# Fitting an antibody to the surface of RaiA

How can one antibody surface complement both a row of negative charges and a patch of greasy side chains? That is the problem at this site on RaiA, a ribosome-associated translation inhibitor from a Marinimicrobia bacterium. An acidic helix lies beside aromatic residues and loops with exposed backbone.

The target sequence: MNINFTARHFRAPDDLRDYAKDAVVRFEKHFDRIDQCEIVMLHENSVFMTEINLHIPQHDLYAKSSSPNGFKSIQGCIDKISSQIVKIVDQWKKHR

The starting antibody Fv: VH: EVQLQQSGAELVKPGASVKLSCTASGFTSLNRFVHWVKQRPEKGLEWIGRIKLKTREAKYDPKFQDKATITADTSSNTAYLQLSSLTSEDTAVYYCAGLHDMYLGYWGQGTTLTVSS VL: DIQMTQSPASLSASVGETVTITCRASGNVINSVAWYQQKQGKSPQLLVYNANLRFDGVPSRFSGSGSGTQYSLKINSLQPEDFGSYYCQHTGETQRTFGGGTKLEIK

Co-folded model of the target and the binder:
């Protein structure tokens, strides 16, 4: 999986970058192949906004989350993408 | 709340090694990193490195890469700073610190290391 | 590789005065600057992060400002408990670099 992390209007320390990358790598347990994951963080008006695009065959998953805490804005996106994954897995079970 | 408790003061001879400890409590799963900072009166504060408690992956300031080894016990939320080939320049107070967001918001009480013949 | 040049190295002021401590970065740090207070014999404490955000419990008389390479910590209406050492810090991608410190003494 290719992971791209972009920070806008702040310098993202390795602690934050590593947290984000480790969190998205965990999505690989649900799919045979993930093509790409794009993580964009923007700091504006004392708020961090994180966007995550997860590109897998036949699916593009997207989440956006904001928080005054950079780690919490990432986790919000992770939670939303995880919920979308649960829905995909549940549809697979229904169509068996 | 995040709290960091450090091991007691150490008096050691030149050439020896020492291992300092820092036990964290109150961490959320979001920011389980421990940073180490050196303070000598004439040099102020110097960042040594940090460790990610979950993976035990450490990163260092290049100035300390041959002096310091940072390790961890993930199950006890304890980080360690090992200093080798001690000299008088290693005499300092050593702090561990945890993150508030991306910054060092929570500090241990410090461990005084004295290297003396 | 960012260096933080802090000035002044020492400063004397009276209770009720306003003081400003400055920190110059050797390159653009994009507001990734923190300020710490260290009282005699105590651990450092975070005051300000992201250049201008106060940490929890920090009095409003402390304020951070700046952009690019120039950053400042302002302390309005000094109190007796404000004397001690102050440090700026840059948070880079890997490294964290402290300024040389400012010792604030009360007249």
């Amino acid at each position: 999986m290719n992971i791209n992390f972009t920070a806008r209007h702040f310098r993202a320390p390795d602690d934050l970058r590593d947290y984000a990358k480790d969190a998205v790598v965990r999505f690989e347990k649900h799919f045979d192949r993930i093509d790409q994951c794009e993580i964009v963080m923007l700091h504006e008006n004392s708020v961090f906004m994180t966007e995550i695009n997860l590109h897998i065959p036949q699916h593009d998953l997207y989440a956006k989350s904001s928080s005054p805490n950079g780690f919490k804005s990432i986790q919000g996106c992770i939670d939303k993408i995880s919920s979308q994954i649960v829905k995909i897995v549940d549809q697979w079970k229904k169509h068996r | 709340e995040v709290q960091l408790q450090q091991s007691g003061a150490e008096l050691v001879k030149p050439g020896a090694s020492v291992k300092l400890s820092c036990t964290a409590s109150g961490f959320t799963s979001l920011n389980r990193f421990v940073h180490w900072v050196k303070q000598r009166p004439e040099k102020g504060l110097e960042w040594i490195g940090r460790i990610k408690l979950k993976t035990r992956e450490a990163k260092y300031d290049p100035k300390f890469q041959d002096k310091a080894t940072i390790t961890a016990d993930t199950s006890s939320n304890t980080a360690y700073l090992q200093l080798s080939s001690l000299t008088s320049e290693d005499t300092a107070v050593y702090y561990c610190a945890g993150l508030h967001d991306m910054y060092l918001g929570y500090w241990g009480q410090g461990t005084t290391l004295t290297v003396s013949s | 590789d960012i260096q933080m040049t802090q000035s002044p190295a020492s400063l004397s002021a009276s209770v009720g005065e306003t003081v400003t401590i400055t920190c110059r970065a050797s390159g653009n740090v994009i507001n990734s600057v923190a300020w710490y207070q260290q009282k005699q014999g105590k651990s450092p404490q975070l005051l300000v992060y992201n250049a201008n955000l106060r940490f929890d419990g920090v009095p409003s008389r402390f304020s951070g400002s700046g952009s690019g390479t120039q950053y400042s910590l302002k302390i309005n209406s000094l109190q007796p408990e404000d004397f001690g050492s102050y440090y700026c810090q840059h948070t880079g991608e890997t490294q964290r670099t402290f300024g040389g410190g400012t010792k604030l003494e009360i007249k």

All structures and binding outcomes here are computed, not measured. HC and LC mark heavy- and light-chain residues, numbered sequentially along each chain; unprefixed residues belong to RaiA. Each trial alters the parent, the best design so far.

## HC L30F + HC D101N

Problem: HC L30, in CDR-H1, rests against Y19, K72 and Q75. HC D101, in CDR-H3, touches N69 and hydrogen-bonds to the G70 backbone. Would HC L30F + HC D101N strengthen the grip?

Solution: No, predicted binding stays roughly level, and the parent stands. The phenylalanine trades Q75 for F71. The asparagine keeps both contacts and adds a hydrogen bond to the P68 backbone, suggesting that this spot does not require a charge.

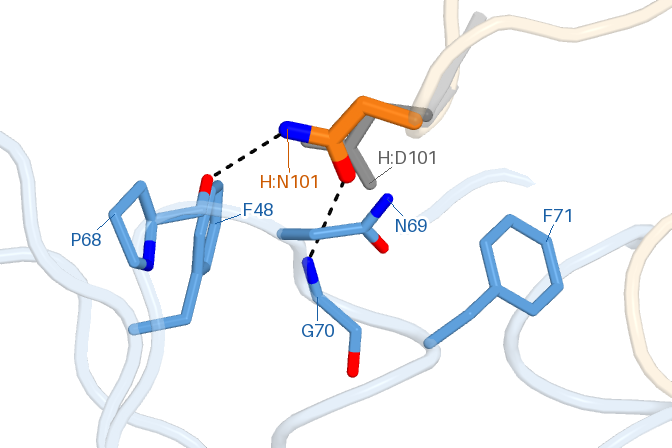
HC D101N near P68, N69 and G70, with the old side chain gray, the new one orange and target residues blue. Each close-up shows one of several predicted models, with close polar atoms joined by dashes; the text counts only contacts that most of the models share.

## HC E57S + LC S32Q

Problem: HC E57, in CDR-H2, sits near the like-charged D18. LC S32, in CDR-L1, hydrogen-bonds to the R11 backbone. What is the expected effect of HC E57S + LC S32Q?

Solution: It is expected to enhance binding, and both changes carry forward. The serine makes no lasting contact, while the longer glutamine keeps the hydrogen bond and also lies against R11. Nearby contacts shift, with HC F33 now reaching F71. Less repulsion and closer packing are both plausible causes.

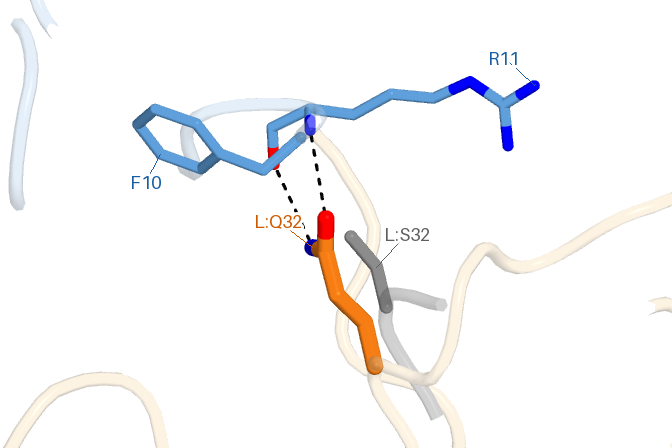
LC S32Q beside F10 and R11.

## HC L30A

Problem: In this parent, HC L30 leans on K72 and Q75. Where does HC L30A land relative to the parent?

Solution: On par in the prediction, so the leucine stays. Alanine gives up both contacts and touches Y19 instead. Apparently the leucine's bulk contributes little.

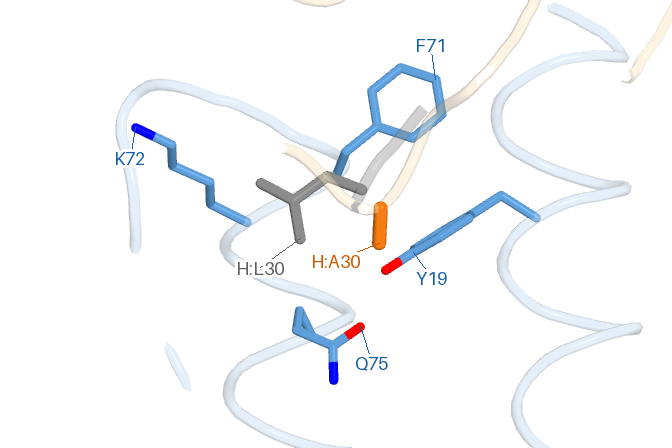
HC L30A among Y19, F71, K72 and Q75.

## HC K59Y + LC V29P + LC G92F

Problem: HC K59, in CDR-H2, forms salt bridges with D14 and D18. LC V29 grazes R11, and LC G92, in CDR-L3, grazes P13. Is HC K59Y + LC V29P + LC G92F an upgrade?

Solution: No, it is a large predicted downgrade and is dropped. The complex cannot be modelled with confidence. Lost salt bridges, a proline-constrained loop or a ring crowded into a glycine's space could each be responsible.

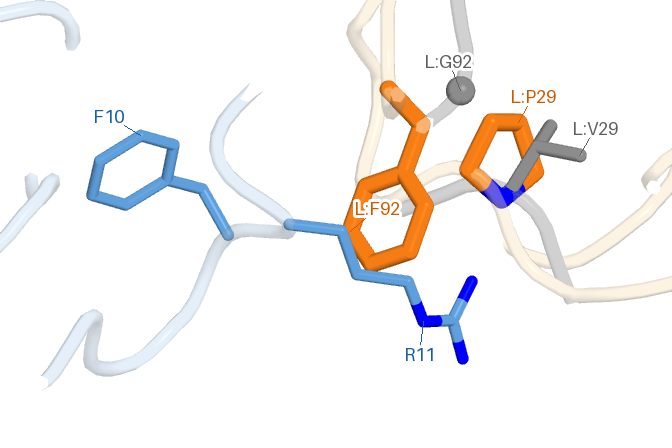
LC G92F + LC V29P, laid onto the parent's pose, near F10 and R11.

## HC N31V + LC Q32M + LC E93H

Problem: HC N31 touches F71, and LC Q32 holds the R11 backbone. LC E93 touches R11, pairs with R17 and shares a backbone hydrogen bond with D14. Would HC N31V + LC Q32M + LC E93H make binding worse or better?

Solution: Far worse, by prediction, and the parent is kept. No reliable pose emerges. Methionine cannot reproduce glutamine's hydrogen bond, and histidine lacks glutamate's negative charge, but the blame cannot be pinned on one change.

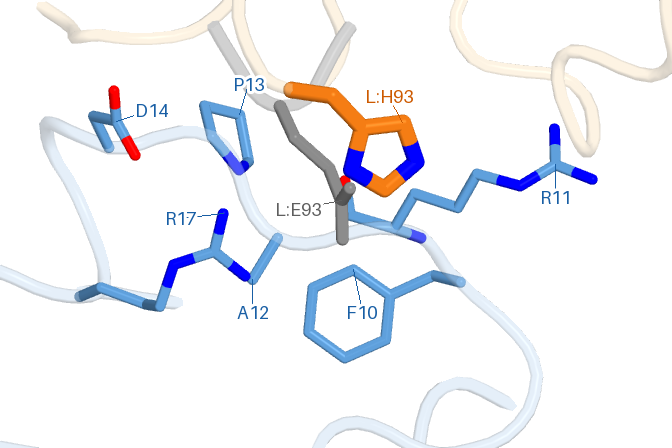
LC E93H, laid onto the parent's pose, near R11, D14 and R17.

## LC N50S

Problem: LC N50, in CDR-L2, only brushes H43 and S46. Would LC N50S tighten the hold?

Solution: No, modelled binding hardly moves, and the asparagine remains. Serine has no persistent partner on RaiA, so those glancing contacts probably matter little.

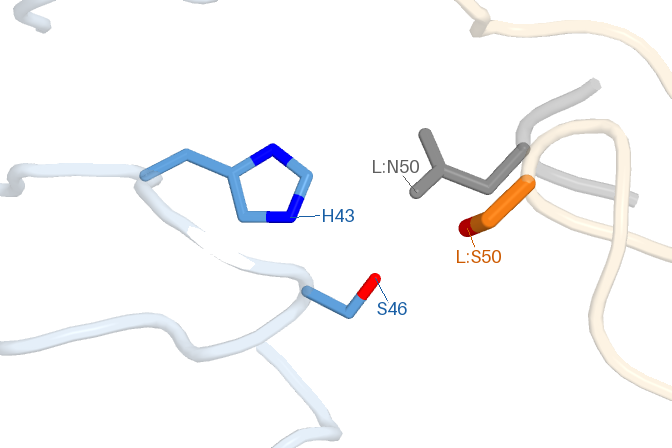
LC N50S near H43 and S46.

## HC D101T

Problem: HC D101 now nestles against F48 and N69 while hydrogen-bonding to the G70 backbone. What should we expect from HC D101T?

Solution: It is expected to diminish binding greatly and is discarded. Threonine loses those contacts and merely skims P68 and F71. It is polar, but branches next to the backbone and probably cannot place its hydroxyl where aspartate and asparagine reach G70.

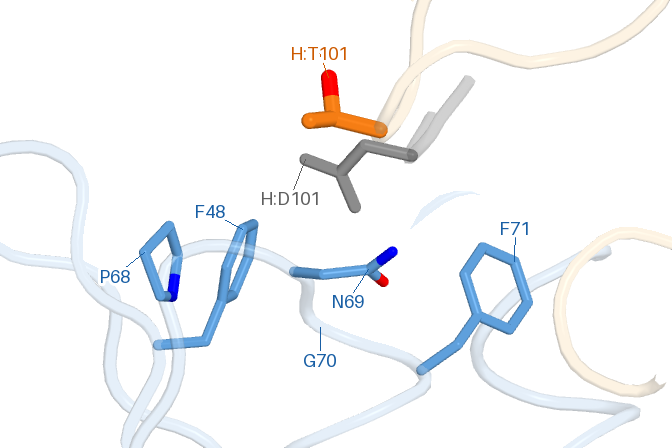
HC D101T near F48, P68, N69, G70 and F71.

## HC L30P + HC M102L

Problem: HC L30 contacts K72 and Q75. HC M102, in CDR-H3, fills a hydrophobic patch formed by F10, P13 and F48. Where does HC L30P + HC M102L rank against the parent?

Solution: About level in predicted binding, so neither is adopted. Proline meets Y19, F71 and Q75, while the new leucine exchanges F10 for L16. One set of nonpolar contacts seems to substitute for another.

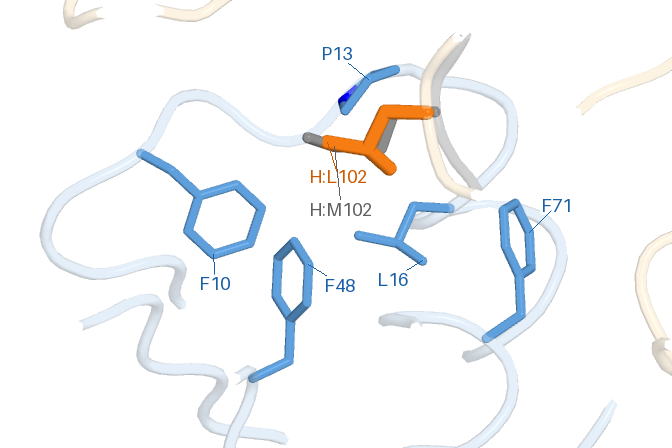
HC M102L among F10, P13, L16 and F48.

## HC D101Y + LC L53I

Problem: HC D101 engages F48, N69 and G70, whereas LC L53, in CDR-L2, scarcely reaches S46. Does HC D101Y + LC L53I improve on the parent?

Solution: No, predicted binding falls steeply, and the pair is rejected. The model finds no trustworthy pose. Given the threonine result, a bulky ring disrupting the G70 hydrogen bond is the likelier cause, though the isoleucine is not tested alone.

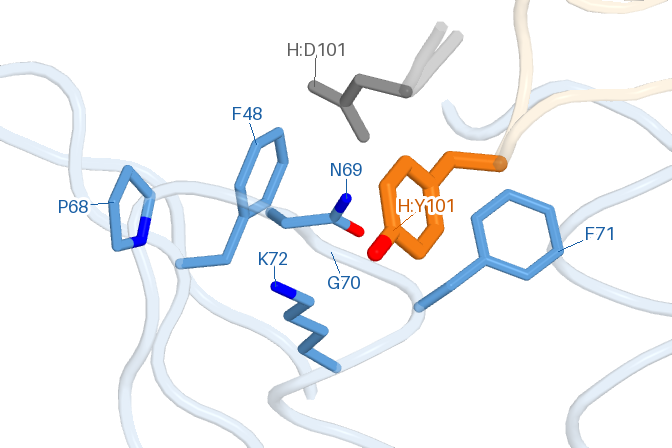
HC D101Y near F48, N69, G70 and F71.

## HC F33L

Problem: HC F33, in CDR-H1, lies against both D15 and F71. Would HC F33L make this a worse binder or a better one?

Solution: Worse, in the model, so phenylalanine stays. Leucine retains D15 but misses F71, and HC L30 loses K72. The ring's reach and flat face probably let it span two target helices.

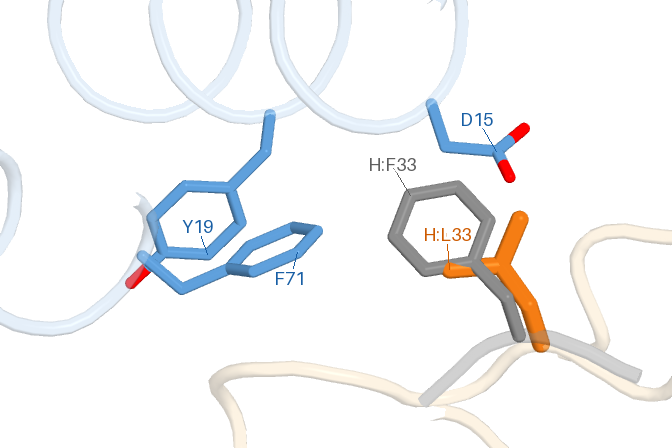
HC F33L near D15, Y19 and F71.

## HC L30F + HC R50K + LC E93Y

Problem: HC L30 touches K72 and Q75, and HC R50, in CDR-H2, forms salt bridges with D15 and D18. LC E93 engages R11, D14 and R17. Would HC L30F + HC R50K + LC E93Y strengthen binding?

Solution: No, computed binding is about the same, and the parent continues. Phenylalanine meets Y19, F71 and K72, and lysine pairs with D14 and D15. Tyrosine keeps the backbone hydrogen bond to D14 and lies along P13, D14 and R17. The R17 salt bridge thus appears replaceable, at least in this combination.

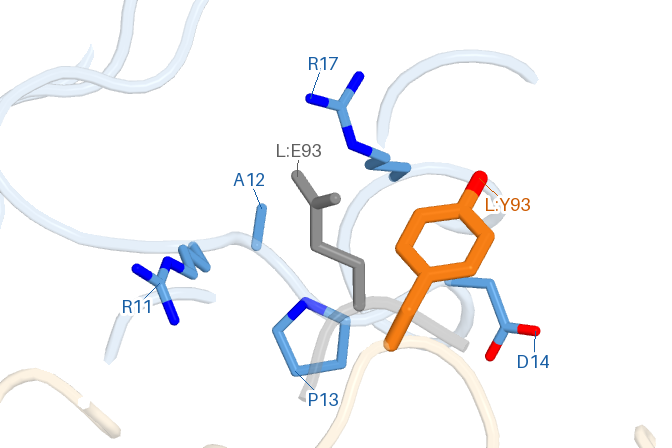
LC E93Y near P13, D14 and R17.

## HC R32P

Problem: HC R32, in CDR-H1, has no consistent contact with RaiA. What is HC R32P expected to do?

Solution: It is predicted to enhance binding and joins the parent. Proline settles against Y19, the HC S29 backbone gains a hydrogen bond to that tyrosine, and HC M102 reaches L16. Proline probably offers the ring a nonpolar surface while holding the loop in a suitable shape.

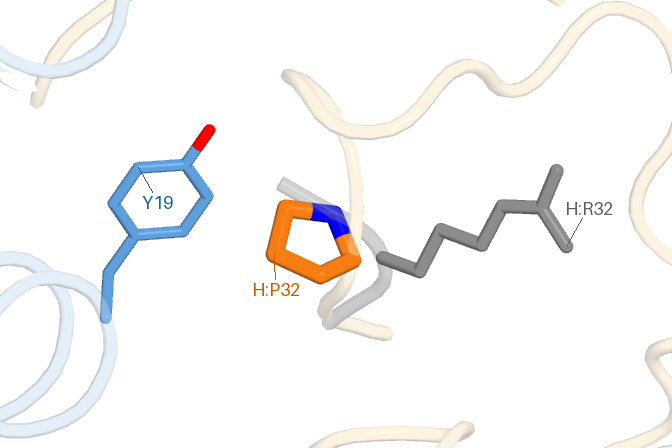
HC R32P beside Y19.

## HC F33I

Problem: HC F33 still spans D15 and F71, now following a proline. Where does HC F33I land?

Solution: Far below the parent in predicted binding, so it is set aside. Like leucine, isoleucine keeps only D15. HC S29 also loses its bond to Y19, and HC L30 moves from F71 and K72 toward R26. Hydrophobicity alone seems insufficient, and branching near the backbone may further disturb the loop.

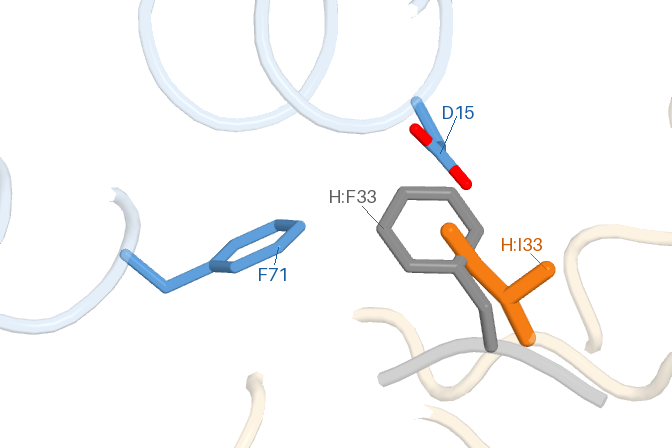
HC F33I near D15 and F71.

## LC I30L

Problem: LC I30, in CDR-L1, sits against F10 and R11. Is LC I30L an upgrade?

Solution: No, the prediction is a sideways move, and isoleucine is retained. Leucine touches the same residues, although HC M102 slips off L16. Either shape apparently suits this spot.

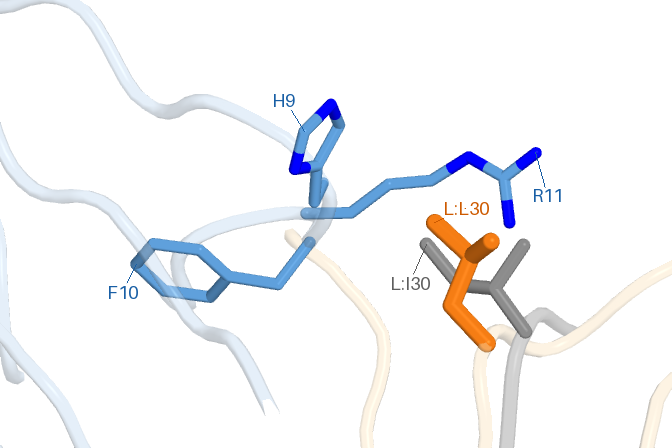
LC I30L near H9, F10 and R11.

## HC D101N + HC M102Y + LC V33L

Problem: HC D101 contacts F48, N69 and G70, and HC M102 covers F10, P13, L16 and F48. LC V33 makes no regular target contact. Would HC D101N + HC M102Y + LC V33L make binding worse or better?

Solution: Better, by prediction, and all three are kept. Asparagine loses F48 but preserves N69 and the G70 hydrogen bond. Tyrosine covers the same patch as methionine, and leucine stays off the target. An aromatic ring may fit better among phenylalanines, but the contacts do not explain the gain, and no change is isolated.

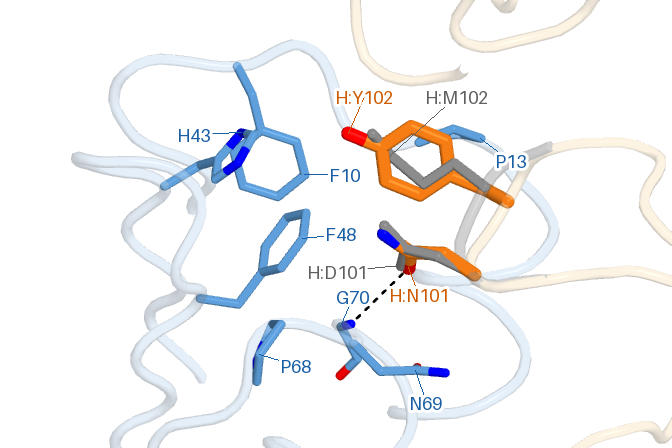
HC M102Y + HC D101N near F10, P13, F48, N69 and G70.

## What RaiA wants from a binder

The best design carries HC R32P + HC E57S + HC D101N + HC M102Y + LC S32Q + LC V33L. Its interface is modelled confidently, and it is predicted to bind far better than the starting antibody.

Its sequences: VH: EVQLQQSGAELVKPGASVKLSCTASGFTSLNPFVHWVKQRPEKGLEWIGRIKLKTRSAKYDPKFQDKATITADTSSNTAYLQLSSLTSEDTAVYYCAGLHNYYLGYWGQGTTLTVSS VL: DIQMTQSPASLSASVGETVTITCRASGNVINQLAWYQQKQGKSPQLLVYNANLRFDGVPSRFSGSGSGTQYSLKINSLQPEDFGSYYCQHTGETQRTFGGGTKLEIK

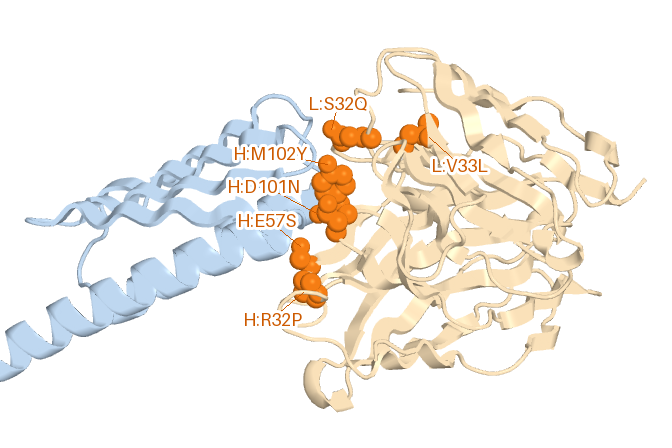
The whole final complex, with RaiA pale blue, the antibody pale orange and side chains that differ from the start as orange spheres.

The predictions favor phenylalanine at HC 33 against F71, proline at HC 32 against Y19, and aspartate or asparagine at HC 101 to reach the G70 backbone. HC 102 suits a sizeable hydrophobic or aromatic side chain over F10, P13, L16 and F48, and LC 32 suits a hydrogen-bonding one, such as glutamine, at R11.

The acidic helix is met by positive charges at HC 50, HC 52 and HC 59 and at LC 96, though none is tested alone. HC 30 is permissive, and LC 30 and LC 50 tolerate conservative changes.

The predictions argue against aliphatic replacements at HC 33 and threonine at HC 101. With less certainty, because other changes came along, they also discourage a bulky ring at HC 101 and an acid facing D18.